Student: The target is a bacterial tRNA-specific adenosine deaminase, and the binder is a 69-residue minibinder.

Target sequence: MRQIRPAAIIDRSRDRDFMREALTLAAQGAALGEVPVGAVLVHDGVIIGRGFNCPISTSDPSAHAEMVAIRAAAQAVDNYRLPGSTLYVTLEPCSMCAGLIVHSRVARVVYGALEPKAGIVQSQGQFFTQGFLNHRVLYEGGVLAEECGAVLTEFFRARRTKSPSP

Starting design: QAEERQAAIDKGFREIGKVLKKLNKKDGLEAYIEANRKYEKEFEKMSPEEIKKFAKEIVKEMEEELKKQ

The predicted pose of the binder on its target:
């Protein structure tokens, strides 16, 4: 029998640091007029993928921060499966990205702000606990939640003053 | 500036990692992490152009080492 690793221990000591990296990426998107969401994928303390929300800039409806970060990581390591990794994202994932997170075998997702309308991790559902999934994803919200939320609030507030419609 | 620099660093790790994967017969994740740990501090002190040149030199040296094996 192959040697079995001990049960994984969740190390939260770097969670705020990595969420701050994701916030830096969100700011890059905001500078381009994109809704400011950022993400990093981490394994063993190393960022292996980075992304920010960019569907307008890339004409790609799937170009959410999580999607971009996971694609970058998969290409960097020549594998679409990314076991043992933690995804940090500034906003609660939607159903599209939650599906990708499971499919790519990401071990843990950490998000900042809630997404009441489209967030599927705890707001509109409990996606990662569903019995039809073939991979368990650990998840935790609220890391730098106020800062992550403030970036979005300010972005949308600025947009309302540009084009007030009925 | 910082965005261009980080992109160059990430590309350097990808390119070095891909050759390390072949040279050491590691999986891609292990190779990428090894590339990061070996060169992170050097890249942090370089311009984007220096990072690109340095990574190319490292890849070339590793490819030649691979041929000798």
């Amino acid at each position: 029998m192959r040697q079995i690793r001990p049960a994984a221990i969740i190390d939260r000591s770097r969670d705020r640091d990595f969420m701050r990296e994701a916030l830096t990426l969100a700011a890059q998107g905001a500078a381009l007029g994109e809704v400011p969401v950022g993400a990093v994928l981490v394994h063993d303390g190393v960022i292996i993928g980075r992304g920010f929300n960019c569907p307008i800039s890339t004409s790609d409806p799937s170009a959410h921060a999580e999607m971009v970060a996971i694609r970058a990581a998969a290409q960097a390591v020549d594998n679409y499966r990314l076991p043992g990794s933690t995804l940090y994202v500034t906003l609660e994932p939607c159903s599209m990205c939650a599906g990708l997170i499971v499919h790519s075998r990401v071990a843990r997702v950490v998000y900042g702000a809630l997404e009441p309308k489209a967030g599927i991790v705890q707001s509109q559902g409990q996606f990662f606990t569903q019995g039809f999934l073939n991979h368990r994803v650990l998840y935790e919200g609220g890391v730098l939640a106020e800062e992550c939320g403030a970036v979005l609030t300010e972005f949308f507030r600025a947009r309302r003053t540009k084009s007030p419609s009925p | 500036q910082a965005e261009e620099r980080q992109a160059a660093i990430d590309k350097g790790f990808r390119e070095i990692g891909k050759v390390l994967k072949k040279l050491n017969k590691k999986d891609g994740l292990e190779a990428y992490i090894e590339a990061n740990r070996k060169y992170e501090k050097e890249f942090e002190k370089m311009s984007p152009e220096e990072i690109k040149k340095f990574a190319k030199e490292i890849v070339k040296e590793m490819e030649e080492e691979l041929k000798k094996q």

How does the design sit on the target?

Tutor: All structures and outcomes here are model predictions, not experimental results. The binder makes contact through two helices. On helix 1, E3 rests against the target's Q28, Q6 and D10 meet its R50, R14 lies against its A76, and K18 and K21 reach its D78. On helix 2, L29, Y32, I33 and N36 cover a largely nonpolar patch formed by the target's H43, V46, I48, A76 and V77, while R37 hydrogen-bonds to the backbone of the target's D44.

Student: Step 1 is K18R. The binder's lysine hydrogen-bonds to the backbone of the target's Q75 and forms a salt bridge with D78. What does arginine do?

Tutor: Computed binding stays about level, so the starting design remains the incumbent, our best so far. Arginine keeps both interactions, which suggests that either long, positive side chain can serve here.

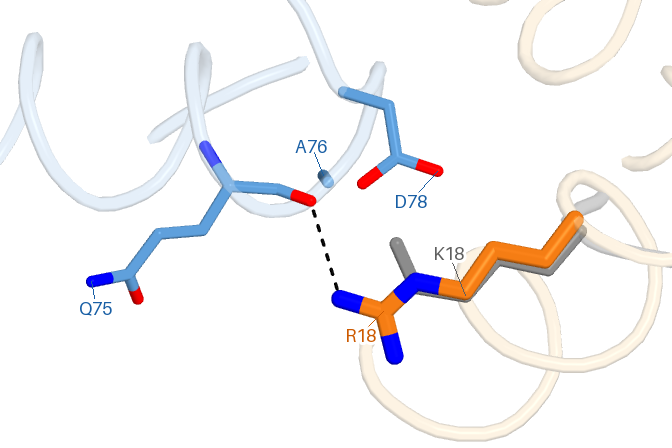
K18R beside the target's Q75, A76 and D78, with the old side chain gray, the new one orange and target residues blue. Only one of the repeated predictions is pictured each time, with dashes for its possible hydrogen bonds; the text counts only contacts that most of the models share.

Student: Step 2 is L29Y+Y32W+N36R, on helix 2. L29 touches the target's H43, I48 and V77; Y32 covers V46, I48, A76 and V77; and N36 touches V46.

Tutor: Computed binding goes down sharply, and the variant has no reliable placement on the target. All three replacements are larger and may overcrowd the patch, but their effects cannot be separated.

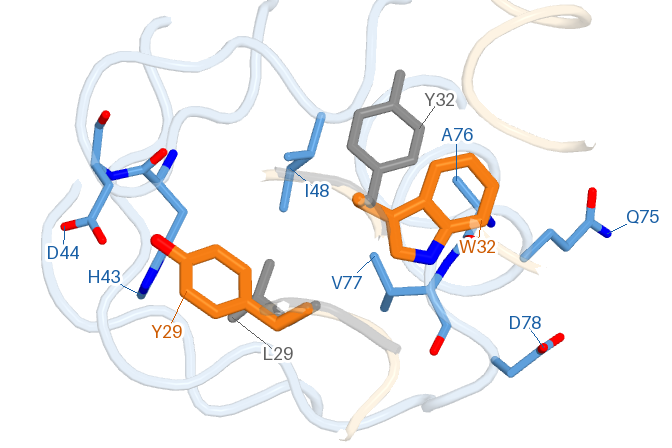
L29Y and Y32W, laid onto the earlier design's pose, near the target's H43, I48, A76 and V77.

Student: What about step 3, L29I alone, where the leucine meets the target's H43, I48 and V77?

Tutor: That is predicted to boost binding, and it becomes the incumbent. Isoleucine keeps H43 and V77 but trades I48 for the target's L82. It is just as nonpolar and branches nearer the backbone, a shape that may suit this spot better. The gain comes even though the binder's K21 loses its salt bridge with D78.

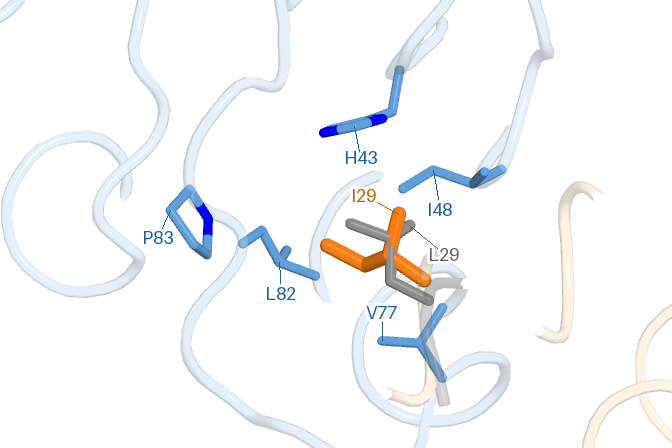
L29I among the target's H43, I48, V77, L82 and P83.

Student: Step 4 makes Q6K+D10V+R14K on that design. Q6 lies along the target's R50, D10 forms a salt bridge with it, and R14 contacts A76.

Tutor: Together they are predicted to diminish binding greatly. K6 finds no lasting contact, V10 only grazes R50, and K14 lies against Q75 and A76. Elsewhere, the binder's K18 loses Q75 and D78, Y32 loses V46, and K21 picks up D78. Removing an acid and adding a positive charge near the target's arginine is a plausible cause, though no mutation is isolated.

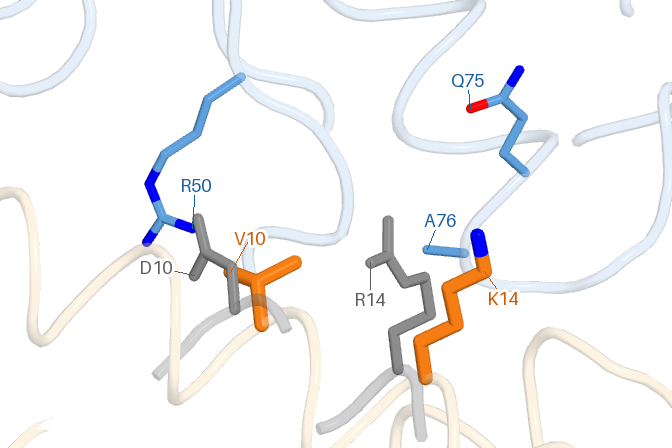
R14K and D10V with the target's R50, Q75 and A76.

Student: In step 5 we have E3L+Q6D+R37K. E3 touches the target's Q28, Q6 touches R50, and R37 bonds to the backbone of D44.

Tutor: Computed binding goes down a long way, and the docking becomes too uncertain to read contacts from. Lysine may not reproduce arginine's backbone bond, but either of the other mutations could be responsible.

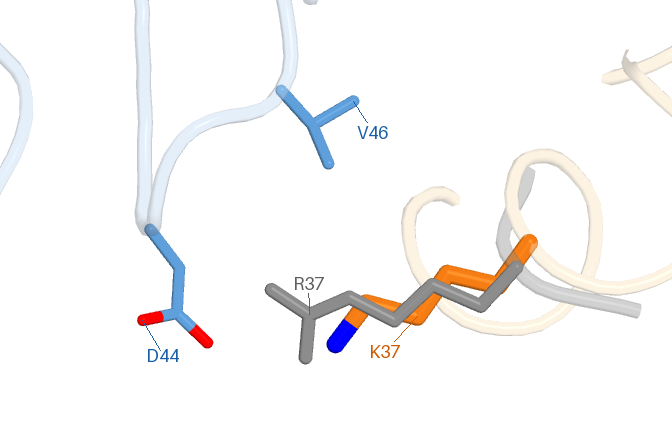
R37K near the target's D44 and V46.

Student: Step 6 is K21R. In the incumbent, this lysine only brushes the target's V77 and D78.

Tutor: The predicted binding is essentially unchanged, so lysine stays. Arginine does form a salt bridge with D78. The binder's K18 already pairs with that acid, so another partner may add little.

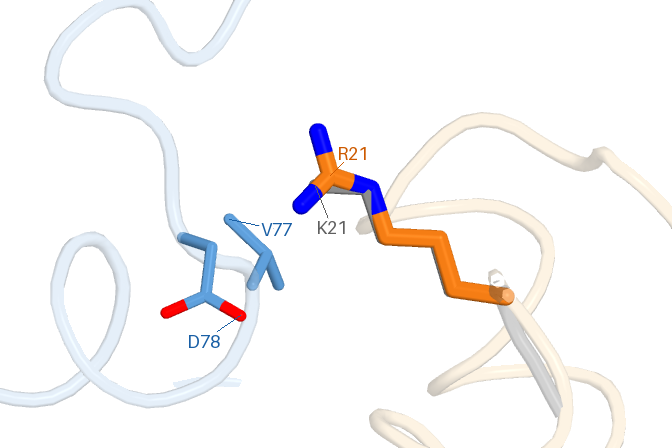
K21R beside the target's V77 and D78.

Student: How does step 7, K21N+G28E+R37D, fare? The binder's K21 skims the target's V77 and D78, its G28 skims V77, and its R37 bonds to the backbone of D44.

Tutor: It is predicted to diminish binding severely, and no dependable pose emerges. The mutations remove positive charge and add negative charge facing a surface that carries D44 and D78, so repulsion is one possibility. Glutamate may also need room that glycine does not.

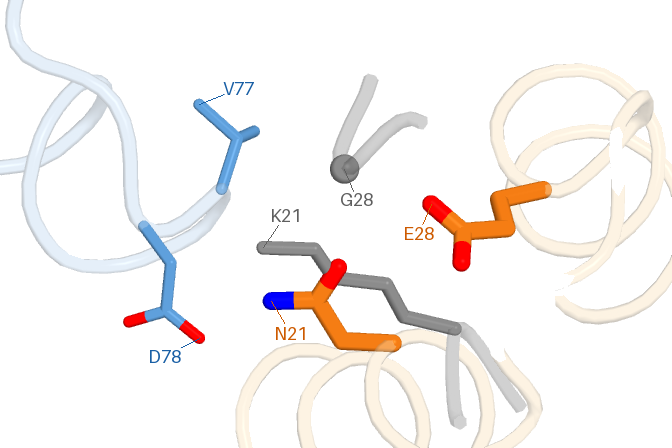
K21N and G28E, laid onto the earlier design's pose, near the target's V77 and D78.

Student: Step 8 combines E3R+K21R+I33T. E3 rests against the target's Q28, K21 is only just in reach of V77 and D78, and I33 sits against H43 and V46.

Tutor: Computed binding goes down steeply. R3 hardly reaches Q28, R21 pairs with D78, and T33 hydrogen-bonds to H43 while keeping V46. The binder's I29 gains I48, but K18 loses Q75 and D78, and Y32 loses V46. K21R alone is neutral, so suspicion falls on the other two mutations or on the combination.

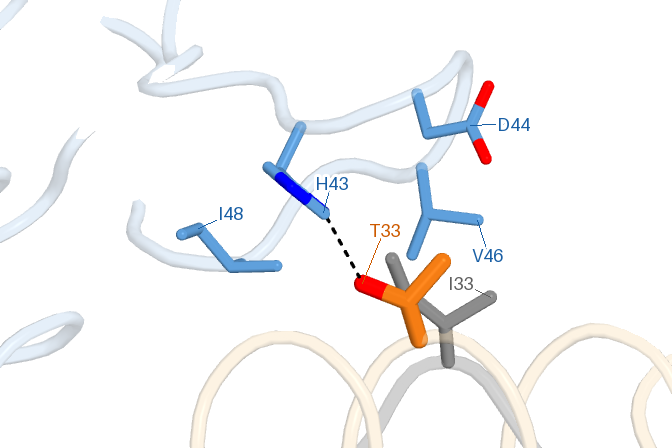
I33T with the target's H43, D44, V46 and I48.

Student: Step 9 is G28P, at the binder glycine that lightly contacts the target's V77.

Tutor: Here computed binding goes down heavily, and the binder has no trustworthy position. Proline lacks a backbone amide hydrogen and restricts the chain, so it may distort helix 2 right beside I29. It could also simply crowd the target.

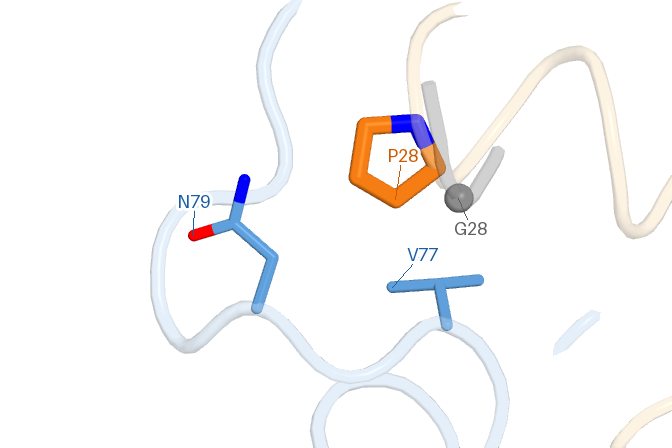
G28P near the target's V77 and N79.

Student: And step 10, K18N? That lysine still holds the target's Q75 backbone and D78.

Tutor: The mutation is predicted to diminish binding. Asparagine loses both interactions and makes only a glancing contact with A76. The binder's K21 regains its salt bridge with D78, but that does not make up the loss. Since arginine is tolerated here, reach and positive charge seem to be what matter.

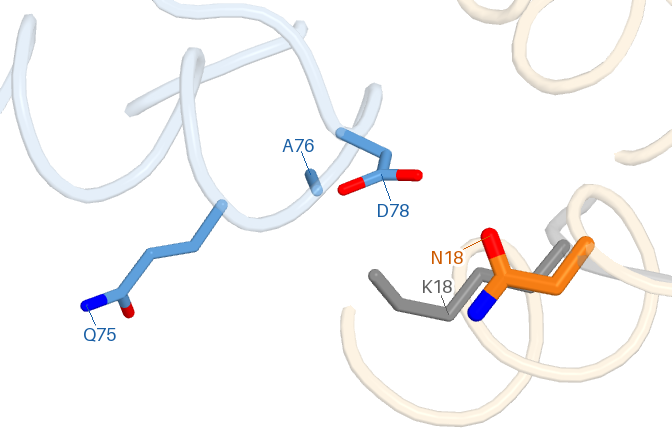
K18N beside the target's Q75, A76 and D78.

Student: Step 11 is E3I+D10G+R37F. The old residues supply the contact with the target's Q28, the salt bridge with R50 and the bond to the D44 backbone, respectively.

Tutor: Computed binding goes down drastically, with no credible pose to inspect. None of the new side chains can form a hydrogen bond or salt bridge, and glycine may also loosen helix 1. Any of these could contribute.

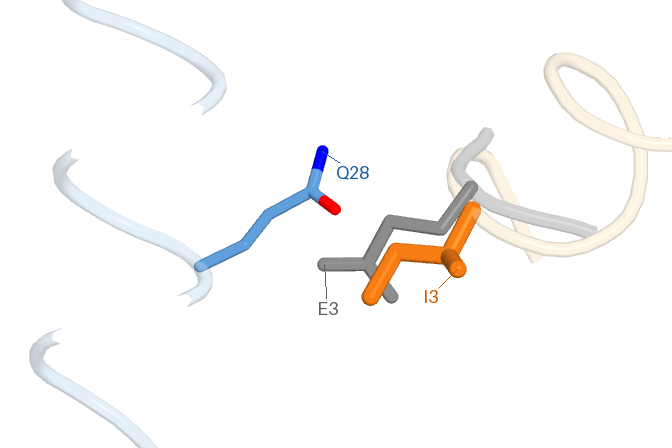
E3I, laid onto the earlier design's pose, near the target's Q28.

Student: Step 12 is D10W by itself, at the aspartate paired with the target's R50.

Tutor: This is predicted to diminish binding by a large margin. Tryptophan lies against R50, but the salt bridge is gone. The binder's Q6 also loses R50, and K18 loses its pairing with D78. An aromatic ring can sit favorably against arginine, yet here it apparently cannot replace the charge, and its bulk may shift the helix.

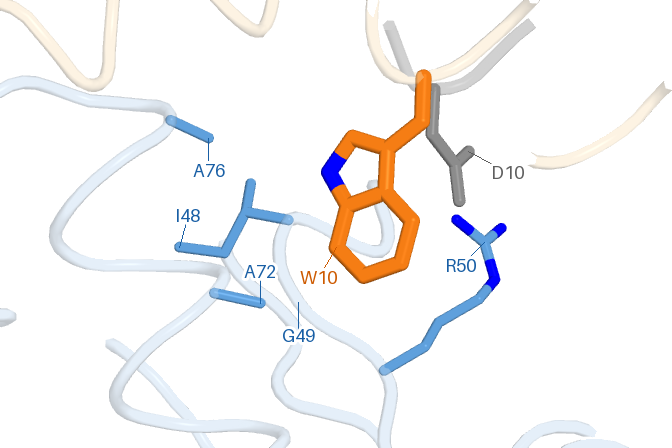
D10W with the target's I48, G49, R50, A72 and A76.

Student: For step 13, the mutations are R14A+K18R+N36H. R14 touches the target's A76, K18 holds Q75 and D78, and N36 touches V46.

Tutor: Computed binding goes up, and this is the new incumbent, with I29 carried along. A14 still touches A76, and H36 still touches V46. R18 keeps the Q75 backbone bond but gives up D78, which the binder's K21 now holds through a salt bridge and a backbone hydrogen bond. Alanine favors helices and may fit neatly against A76, while histidine may cover V46 better. K18R alone is neutral in the starting design, but none of the three can be credited individually.

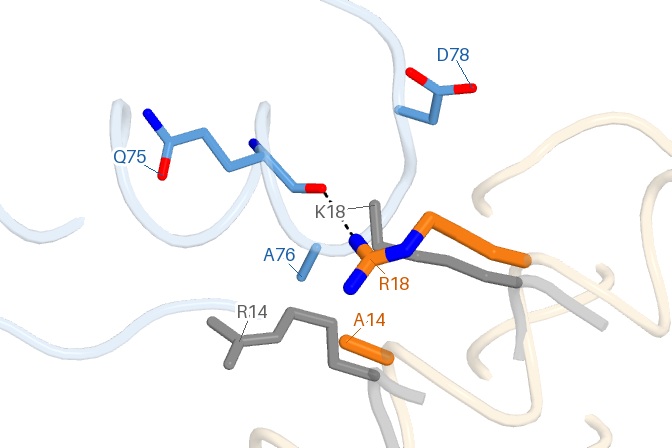
K18R and R14A with the target's Q75, A76 and D78.

Student: Step 14 puts D10N into that design, where the aspartate still forms its salt bridge with the target's R50.

Tutor: Computed binding goes down, so aspartate stays. Asparagine is almost the same size and hydrogen-bonds to R50, but it is neutral. Along with the tryptophan result, this suggests that the negative charge itself matters.

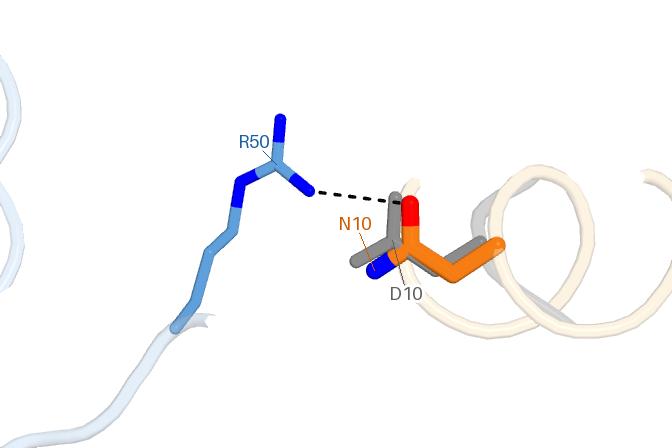
D10N beside the target's R50.

Student: Step 15 is I33T on its own. The isoleucine sits against the target's H43 and V46.

Tutor: It is predicted to diminish binding. Threonine keeps V46 but loses H43, and a new salt bridge between the binder's R37 and the target's D44 does not compensate. Threonine does hydrogen-bond to H43 in step 8, yet that variant also falls behind, so this site probably prefers the larger, nonpolar side chain.

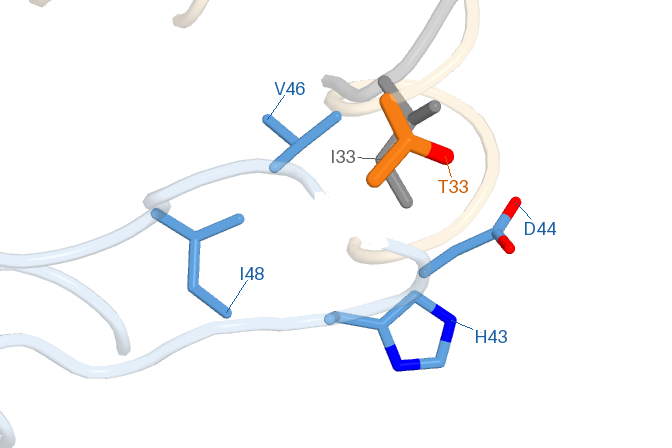
I33T with the target's H43, D44, V46 and I48.

Student: Step 16 is K11E+K52R+K67A, with the first on helix 1 and the others on helix 3. None of these lysines keeps up any contact with the target.

Tutor: Computed binding holds roughly steady, and the incumbent stands. The replacements make no lasting target contact either, which probably explains why they matter so little.

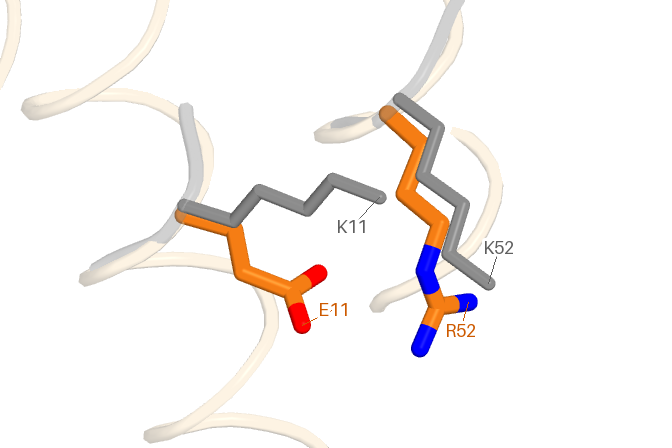
K11E and K52R, with no target residue close enough to be drawn.

Student: Which design comes out best overall?

Tutor: The one from step 13, carrying R14A+K18R+L29I+N36H. Its computed binding is far above that of the starting design, and its interface is predicted with confidence.

Final design: QAEERQAAIDKGFAEIGRVLKKLNKKDGIEAYIEAHRKYEKEFEKMSPEEIKKFAKEIVKEMEEELKKQ

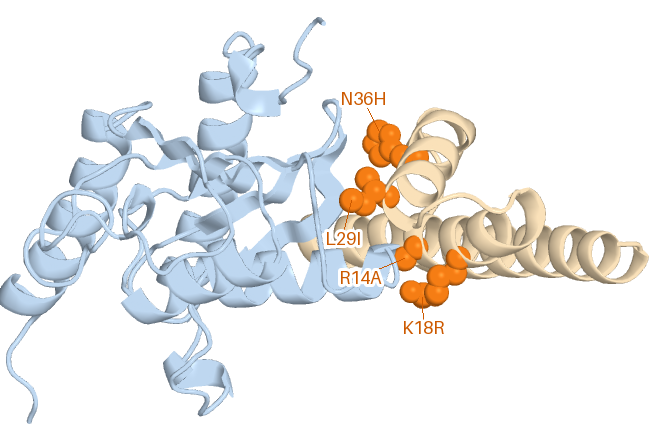
The whole final complex, with the target pale blue, the binder pale orange and the side chains that differ from the start as orange spheres.

Student: So what does this target want from a binder?

Tutor: The predictions favor nonpolar coverage of the target's H43, V46, I48, A76, V77 and L82, supplied by isoleucines at binder positions 29 and 33 together with Y32. Around that patch, they favor aspartate at binder position 10 for the target's R50, and a long, positive side chain at 18 for the Q75 backbone. Lysine or arginine at 21 can pair with D78.

The binder's A14 and H36 are supported only as part of a combination. Its E3, Q6, Y32 and R37 are never changed alone, so keeping them is prudent, though their individual worth is unknown.

The predictions argue against neutral residues at binder position 10, asparagine at 18, proline at 28 and threonine at 33. More tentatively, they discourage enlarging several side chains over the nonpolar patch at once, or adding negative charge opposite the target's D44 and D78.